# A nanobody meets the helices of a tetraphosphatase

An aspartate on a helix is our landmark today. It belongs to our target, the symmetrical bis(5'-nucleosyl)-tetraphosphatase from Actinomycetota.

Here is the target: MEGLKRSSMDDVGFIKEKLKTRLTPRHFEHSLGTARTAADMAHAYGLDEEKAYLAGLLHDYAKSMSGAEQLAAAAKFGIEANPVEREAPYLLHSELGACMVKEELGIVDREILDAIAYHTIGSCSMTDFDKIIYIADMIEPGRAYPGLDRLRHMALEGLDEVFREAYAHSLAHLIRARKLIHPITVEVWNRLVAQEHGRLL

And here is the starting nanobody: QVQLQESGGGLVQAGGSLRLSCVASGRTSRKFSMVWFRQAPGKERKFVAAIGKRTTYEAESVKGRFTISRDNAKNTVHLQMNSLKPEDTAVYYCHSNNIKENKSYWGKGTQVTVSS

In silico complex, binder last:
């Protein structure tokens, strides 16, 4: 049986109740905000609104786990943590979330699973759907940090432009906060810069 | 072709209120996104508020004072502006972008002047 082949309204209700048991109230409200924002962006960009809502709702499924729990779960799913992920286990929650959503909720839609898996670090293989989830996570109405007005405006203008700016914003924050930078982040950023400059390597 | 028309601007004393409207006419989507921008003399055009199908945003500088809302039956978006300050003086524009068709629509603007 494929997991969410029932009525979408019944499935969403069940998923919300599951999320309330997994997430703090604050993380649950953020997930609702991300779901709504992702669906609005999907509408604007001609993508599947129901899938975007669901992916946004589920994106932080593994967020409330401790670092030790995230490392143990990575081992269970056969995910070998690299040195950066061992020092900053929260970087695993997106990939773990995809695995757990598949195992615990029976969701097998690769578009949804990939969007969850890529939402923290990104990937050089991100689709427009993946980018929408990444951006919605950063701009949903409950967020409050400097630079949001610009990102929220840009989200209504063009997807590649807002994704590049959102990614730059995240990287600048990591640098200012003296946080570890995942090796994939360098690859994604370099690709975005090359694309902006006419596809230089 | 979509046309946007702003209304509701004017002169008001600091602390006062105004309600701007943006009416969309022509061949429009019934569930369109709308953005309010403002431009003060000699300044760049700045984001004020946006409304989509499920979400609204107000810029940090106006949060708590301005509220964006929509009347879908009339294809109208409103900007309720309370506790107005002289710094809110600007030409206010409404904007809609149809990304699927790569088309951008702007109104002609409505002047808001807040006296001290």
């Amino acid at each position: 049986m494929e997991g969410l082949k029932r009525s979408s309204m019944d499935d969403v209700g069940f998923i919300k109740e599951k999320l309330k048991t997994r997430l703090t109230p604050r993380h649950f409200e953020h997930s609702l905000g991300t779901a709504r924002t992702a669906a609005d962006m999907a509408h604007a960009y001609g993508l599947d609104e129901e899938k975007a809502y669901l992916a946004g709702l589920l994106h932080d499924y593994a967020k409330s786990m401790s670092g030790a729990e995230q490392l143990a779960a990575a081992a269970k799913f056969g995910i070998e943590a690299n040195p950066v992920e061992r020092e900053a286990p929260y970087l695993l929650h997106s990939e773990l979330g995809a695995c757990m959503v598949k195992e615990e909720l029976g969701i097998v839609d690769r578009e949804i699973l990939d969007a969850i898996a890529y939402h923290t670090i990104g990937s050089c293989s991100m689709t427009d759907f993946d980018k929408i989830i990444y951006i919605a996570d950063m701009i949903e109405p409950g967020r409050a940090y400097p630079g949001l007005d610009r990102l929220r405006h840009m989200a209504l203008e063009g997807l590649d432009e807002v994704f590049r700016e959102a990614y730059a914003h995240s990287l600048a924050h990591l640098i200012r906060a003296r946080k570890l930078i995942h090796p994939i982040t360098v690859e994604v950023w370099n690709r975005l810069v090359a694309q902006e400059h006419g596809r230089l390597l | 072709q979509v046309q946007l028309q702003e209304s509701g601007g004017g002169l008001v004393q600091a602390g006062g209120s105004l309600r701007l409207s943006c009416v969309a006419s022509g061949r429009t989507s019934r569930k369109f996104s709308m953005v309010w921008f403002r431009q003060a003399p000699g300044k760049e055009r700045k984001f004020v508020a946006a409304i989509g199908k499920r979400t609204t945003y107000e810029a940090e500088s106006v949060k708590g004072r301005f509220t964006i809302s929509r009347d879908n039956a009339k294809n109208t978006v409103h900007l309720q502006m309370n506790s107005l300050k002289p710094e809110d003086t600007a030409v206010y524009y409404c904007h809609s972008n149809n990304i699927k068709e790569n088309k951008s629509y702007w109104g002609k603007g409505t002047q808001v002047t807040v006296s001290s």

Every structure and outcome you will meet was computed with a structural model, so treat each as plausible but unmeasured. Numbering runs sequentially along each chain, without an antibody scheme.

That aspartate, D40, began hydrogen-bonded to the binder's CDR2 loop. CDR3 reached target Y45, L156 and E157, while the framework lay against target D149 and H153. Each mutant was made from the best design so far, the incumbent, and judged against it.

## 1. G52K, N97Y, K100I

The first mutant, G52K with N97Y and K100I, greatly underperformed in silico. In CDR3, N97 had hydrogen-bonded to target E157 and the L156 backbone, and K100 had rested on target G46. CDR2's G52 had grazed target D40. The model could not place the mutant reliably, so the cause stayed unknown.

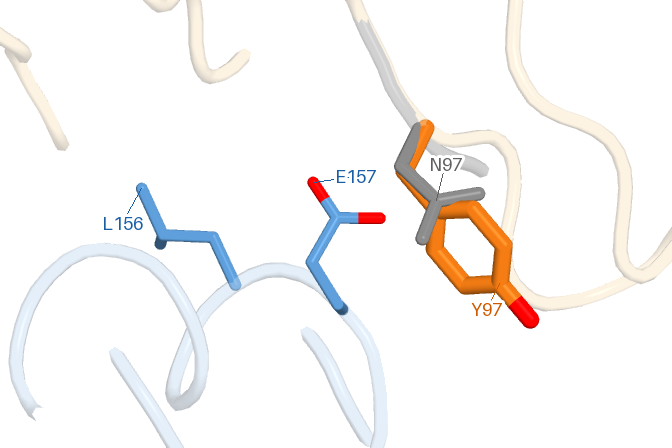
N97Y overlaid on the earlier pose, with the old side chain gray, the new one orange, and target L156 and E157 blue. These views use one predicted model apiece and draw its polar contacts as dashes; the text goes by what most predictions agree on, which may be fewer bonds.

## 2. K31S, T55V, A59L

K31S, T55V and A59L were strongly disfavored by the calculation. T55 had hydrogen-bonded to target D40, whereas K31 and A59 had only brushed target H43 and D149, respectively. Valine lacks threonine's hydroxyl, but without a trustworthy pose we could not blame that.

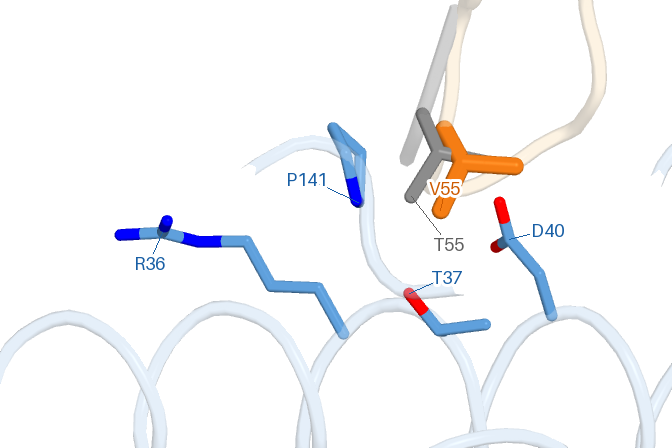
T55V overlaid on the earlier pose, beside target R36, T37, D40 and P141.

## 3. A50M, Y57R, I99L

Together, A50M, Y57R and I99L were predicted to diminish binding sharply. Y57 had leaned on target P141 and R152, and I99 on target Y45 and L156, a leucine that A50 just reached. No dependable complex emerged to show which change mattered.

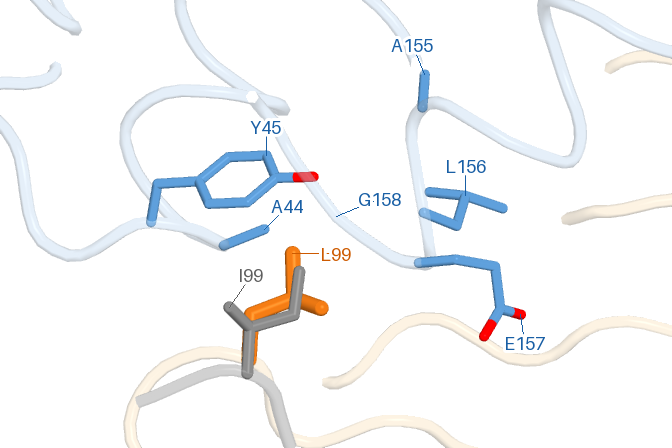
I99L overlaid on the earlier pose, near target A44, Y45, L156 and E157.

## 4. K53D, T55I

With K53D and T55I, the nanobody was far less likely to bind, by the model. K53's salt bridge to target E49 gave way to a hydrogen bond from D53 to target H43. I55 touched target D40 and L156 but lost threonine's hydrogen bonding, and the binder shifted. A carboxylate may have been unwelcome beside the target's acidic D40 and E49.

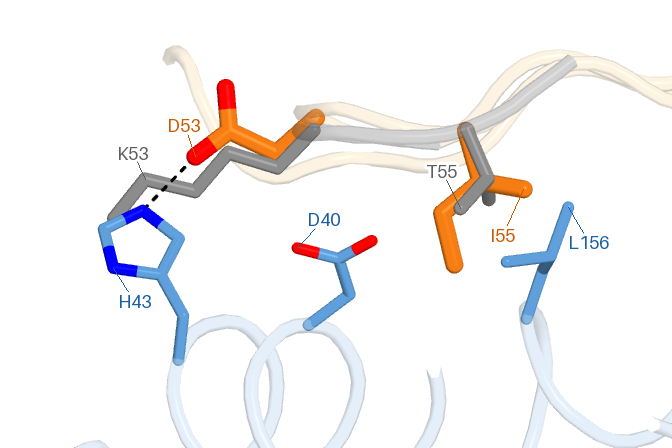
T55I and K53D with target D40, H43 and L156, the old binder overlaid on the new pose.

## 5. R54H, T56D, Y57Q

The calculation heavily disfavored R54H, T56D and Y57Q. R54 had formed salt bridges with target D40 and E49, and Y57 had covered target P141, which T56 skimmed. Trading away a positive charge and an aromatic ring while adding an acid plausibly hurt, though the mutant's position was too uncertain to tell.

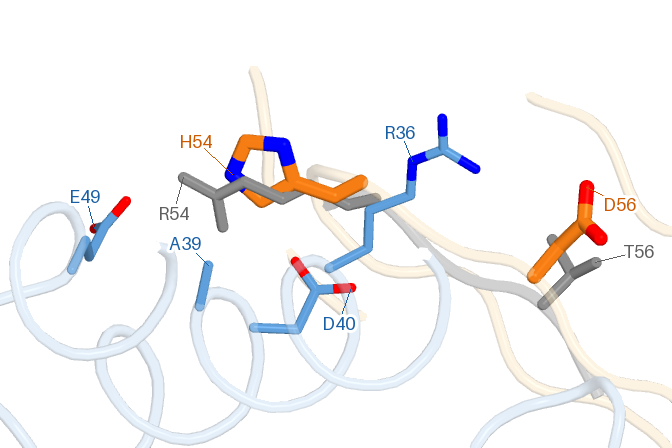
R54H and T56D, with target R36, A39, D40 and E49.

## 6. K53I, A59L

K53I with A59L underperformed in silico. I53 kept its backbone hydrogen bond to target D40 and met target H43, but gave up the salt bridge to target E49. L59 still only grazed target D149, yet its neighbor E60 lost a hydrogen bond to that residue, and binder F47 left target H153. Either mutation could have been responsible.

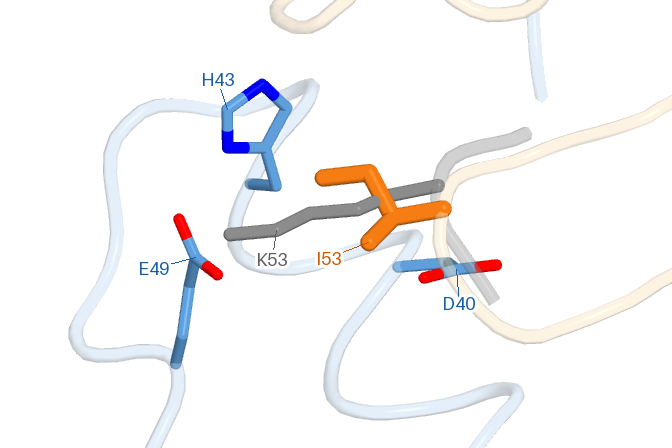
K53I beside target D40, H43 and E49.

## 7. V35N, A50R, G52N

V35N, A50R and G52N made binding much less likely, by the model, which found no convincing placement. V35 and A50 had lain at the edge of target L156, and G52 near target D40. Polar replacements perhaps suited that leucine's surroundings poorly.

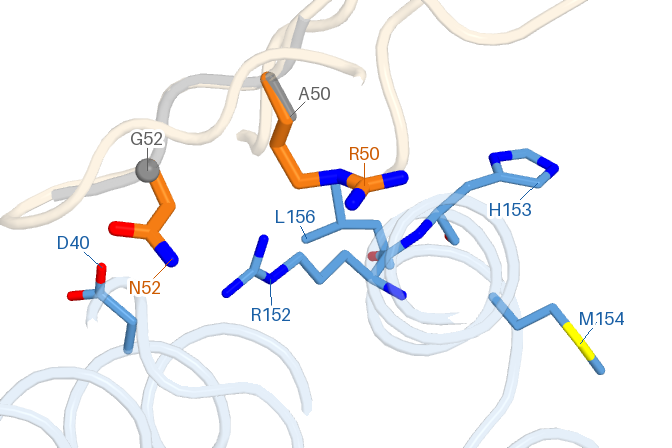
A50R and G52N overlaid on the earlier pose, near target D40, H153 and L156.

## 8. G52T, Y57E, I99F

The mutant carrying G52T, Y57E and I99F underperformed badly in silico and had no reliable pose. G52 had made little contact, while I99 had sat against target Y45 and L156. One suspect was glutamate, a poor substitute for the ring that had lain on target P141 and R152.

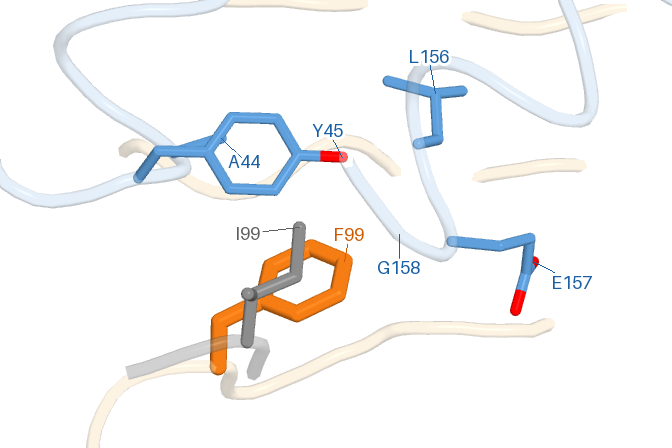
I99F overlaid on the earlier pose, near target Y45, L156 and E157.

## 9. Y57F, I99F

Y57F paired with I99F was predicted to diminish binding. F57 preserved the contacts with target P141 and R152, and F99 added target A44 and E157, while binder R54 lost its hydrogen bond to the target's A39 backbone. These contacts did not clearly explain the decline.

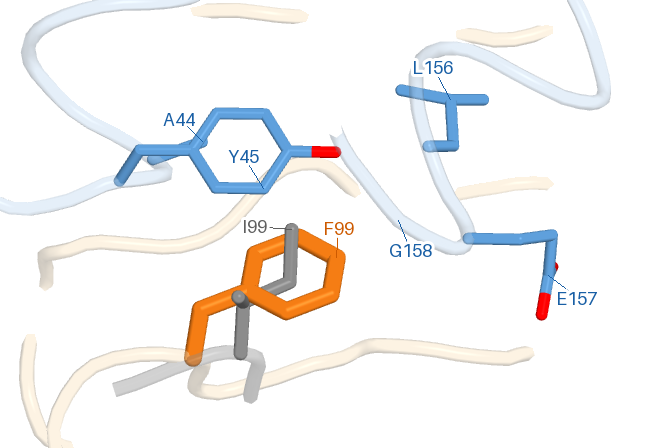
I99F among target A44, Y45, L156 and E157.

## 10. A50D, Y57R, I99H

A50D, Y57R and I99H were disfavored by a wide margin in the calculation, leaving no credible complex. A50 and I99 had bordered target L156, and Y57 had rested on target P141. Charged or polar groups at such greasy spots may have cost too much to strip of water.

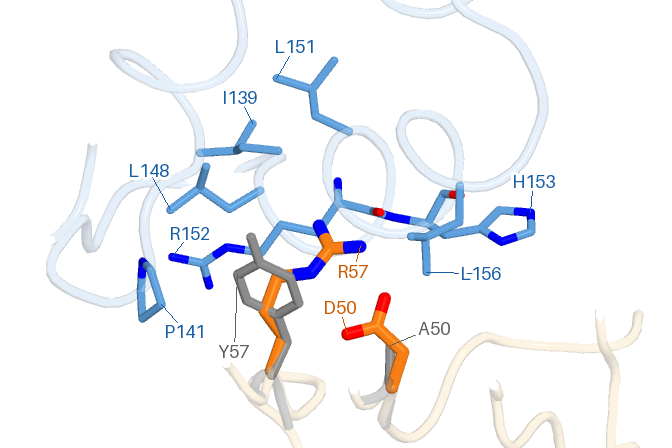
Y57R and A50D overlaid on the earlier pose, near target P141, R152, H153 and L156.

## 11. T56L, E58M, A59V

By the model, T56L, E58M and A59V left the nanobody far less likely to bind. The original residues had lightly touched target P141 or D149. Now the binder sat differently, with V59 against target P141, and L56 and M58 grazing target D40. The starting design remained the incumbent.

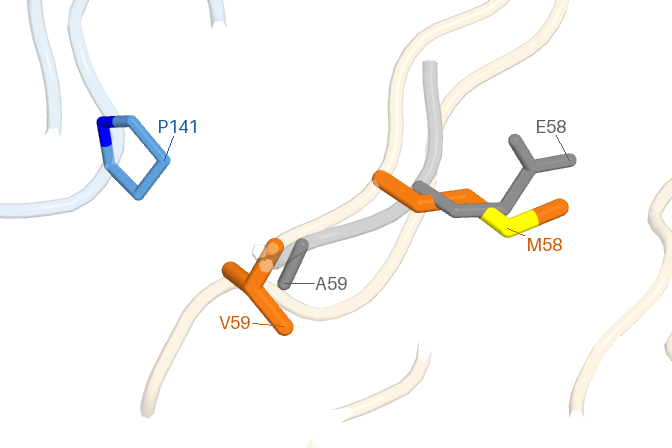
E58M and A59V with target P141, the old binder overlaid on the new pose.

## 12. G52L, Y57F

G52L with Y57F outperformed the incumbent in silico and replaced it. Where glycine had hardly reached target D40, leucine lay against both D40 and L156. F57 kept target P141 and R152 and added I139, although some CDR2 hydrogen bonding was lost. Leucine probably filled a gap with nonpolar surface, but it was not tested alone.

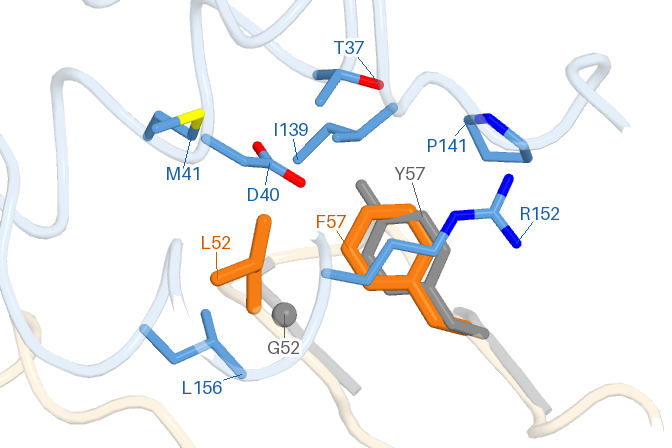
Y57F and G52L with target D40, M41, I139, P141, R152 and L156.

## 13. R30K, N97K, K100Q

R30K, N97K and K100Q were predicted to boost binding, and all were carried forward. Position 97 moved its hydrogen bond from the target's L156 backbone to that of E157, and binder H95 also bonded to E157. K30 lost arginine's backbone hydrogen bond to target H43, and Q100 stayed peripheral. Lysine may have suited the acidic neighborhood of E157.

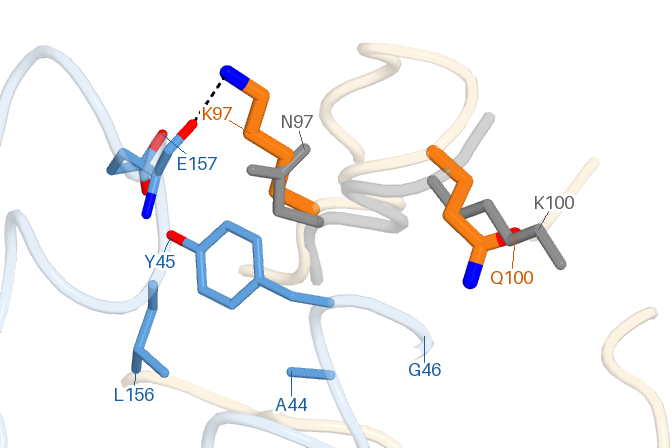
N97K and K100Q with target A44, Y45, G46, L156 and E157.

## 14. L52K, K53H

L52K and K53H were strongly disfavored by the calculation. L52 had nestled among target D40, M41 and L156, whereas lysine met target A44 and L156. H53 lacked the salt bridge to target E49, the binder slid, and its R54 and T55 lost their hydrogen bonds to target D40. Charge in leucine's niche was a likely contributor.

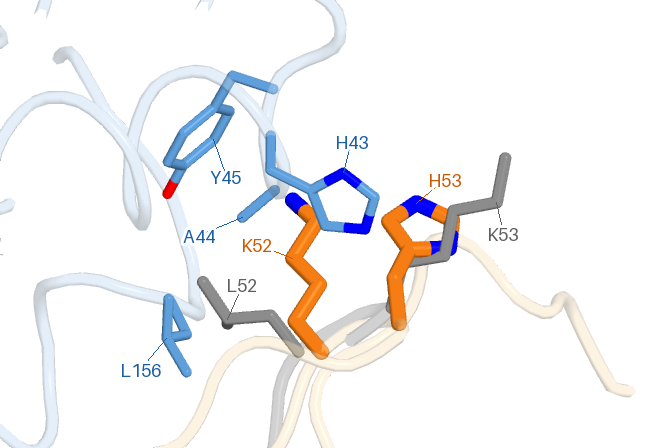
L52K and K53H with target H43, A44, Y45 and L156, the old binder overlaid on the new pose.

## 15. K53I, T55V

K53I with T55V performed about level in silico, so the incumbent stayed. The salt bridge to target E49 and threonine's side-chain hydrogen bond to target D40 disappeared. Both new residues, however, pressed against D40 and bonded to it through their backbones, which perhaps compensated.

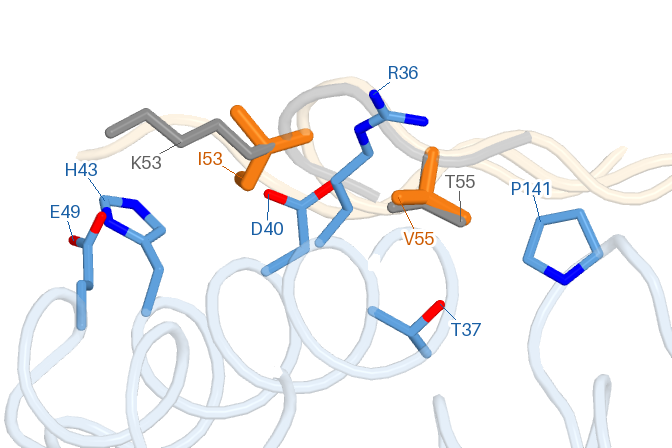
T55V and K53I with target R36, D40, H43, E49 and P141.

## 16. K30P, L52V, I99L

K30P, L52V and I99L left predicted binding essentially unchanged and were not kept. V52 held target D40 and L156 but no longer reached M41, and P30 remained marginal. L99 gained contact with target E157 as binder H95 lost its hydrogen bond there. Modest aliphatic swaps seemed tolerable.

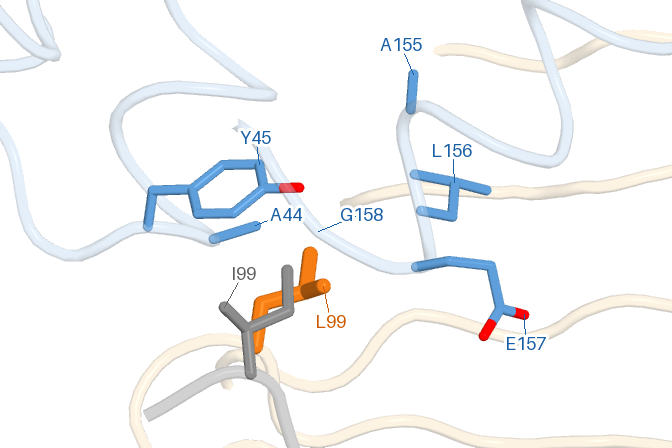
I99L among target A44, Y45, L156 and E157.

## 17. R54Y, E58R, K97N

The calculation neither favored nor disfavored R54Y, E58R and K97N, and the incumbent held. Y54 retained the backbone hydrogen bond to target D40, lay along target R36 and A39, and bonded to target E49. N97 returned to the target's L156 backbone, R58 stayed on the fringe, and binder F47 left target D149. Gains and losses may have balanced.

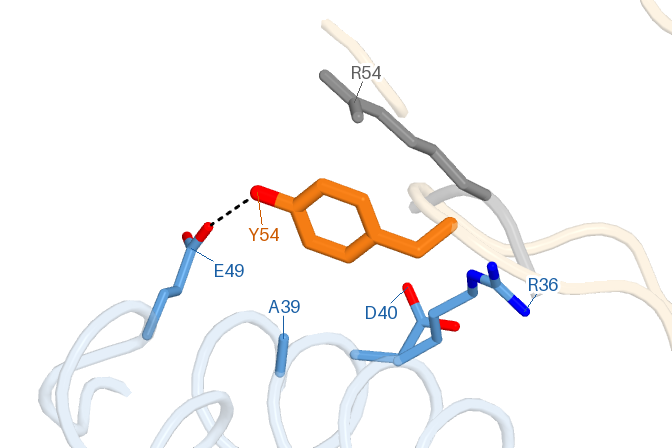
R54Y beside target R36, A39, D40 and E49.

## 18. S33P, T55V, I99V

With S33P, T55V and I99V, the mutant was more likely to bind, by the model, and became the incumbent. In CDR1, P33 settled onto target A44 and L156, which serine had only skimmed. V55 lost the hydroxyl's bond to target D40 but kept the backbone one and reached target R36. V99 kept target Y45 and traded A44 and L156 for E157, while binder Q100 bonded to the target's A44 backbone. Proline may have covered the surface that position 99 vacated, though no mutation earned sole credit.

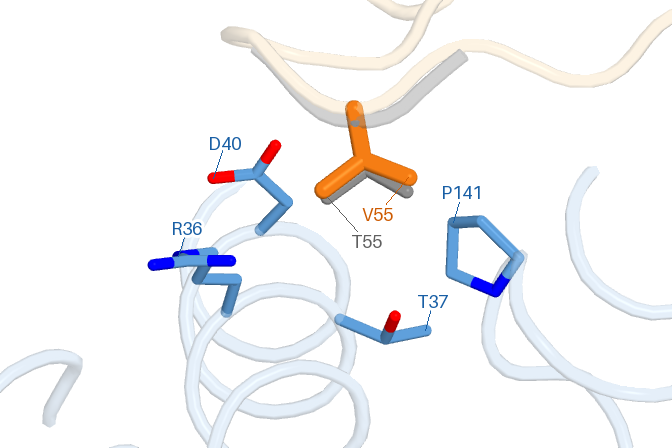
T55V beside target R36, T37, D40 and P141.

## What this target wants

That last mutant was the best overall. It carried R30K, S33P, G52L, T55V, Y57F, N97K, I99V and K100Q, and it far outperformed the start in silico, with a confidently predicted interface.

Here is its sequence: QVQLQESGGGLVQAGGSLRLSCVASGRTSKKFPMVWFRQAPGKERKFVAAILKRVTFEAESVKGRFTISRDNAKNTVHLQMNSLKPEDTAVYYCHSKNVQENKSYWGKGTQVTVSS

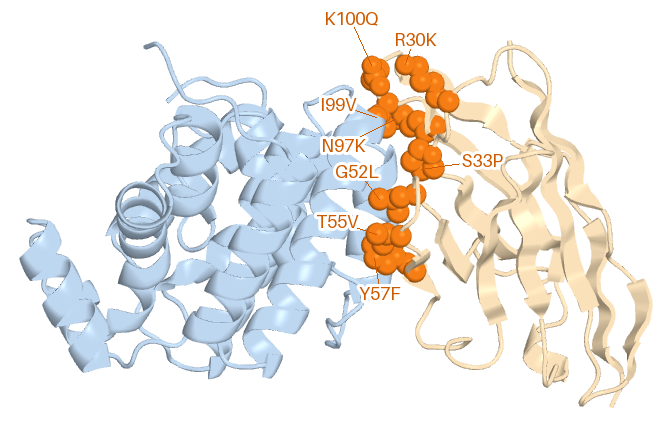
The final complex, with the target pale blue, the binder pale orange and side chains that differ from the start as orange spheres.

So what should you take home? The predictions favored holding target D40 through the backbone of binder positions 54 and 55, with some freedom in the side chains: arginine or tyrosine at 54, threonine or valine at 55. Around that anchor they favored nonpolar cover, with P33 and an aliphatic residue at 52 against target L156, an aromatic ring at 57 on target P141 and R152, and an aliphatic residue at 99 on target Y45.

In the best design, framework F37 and F47 covered target H153, and E60 bonded to target D149, though none of these binder positions was varied. Binder H95 and K97 offered hydrogen bonds to target E157, and K53 made an apparently replaceable salt bridge to target E49.

The predictions disfavored mutants with polar or charged residues at binder position 52, aspartate at 53, a nonaromatic residue at 57, a ring at 99, or larger replacements for A50 and A59. Those mutations always came with others, so hold each warning as an inference.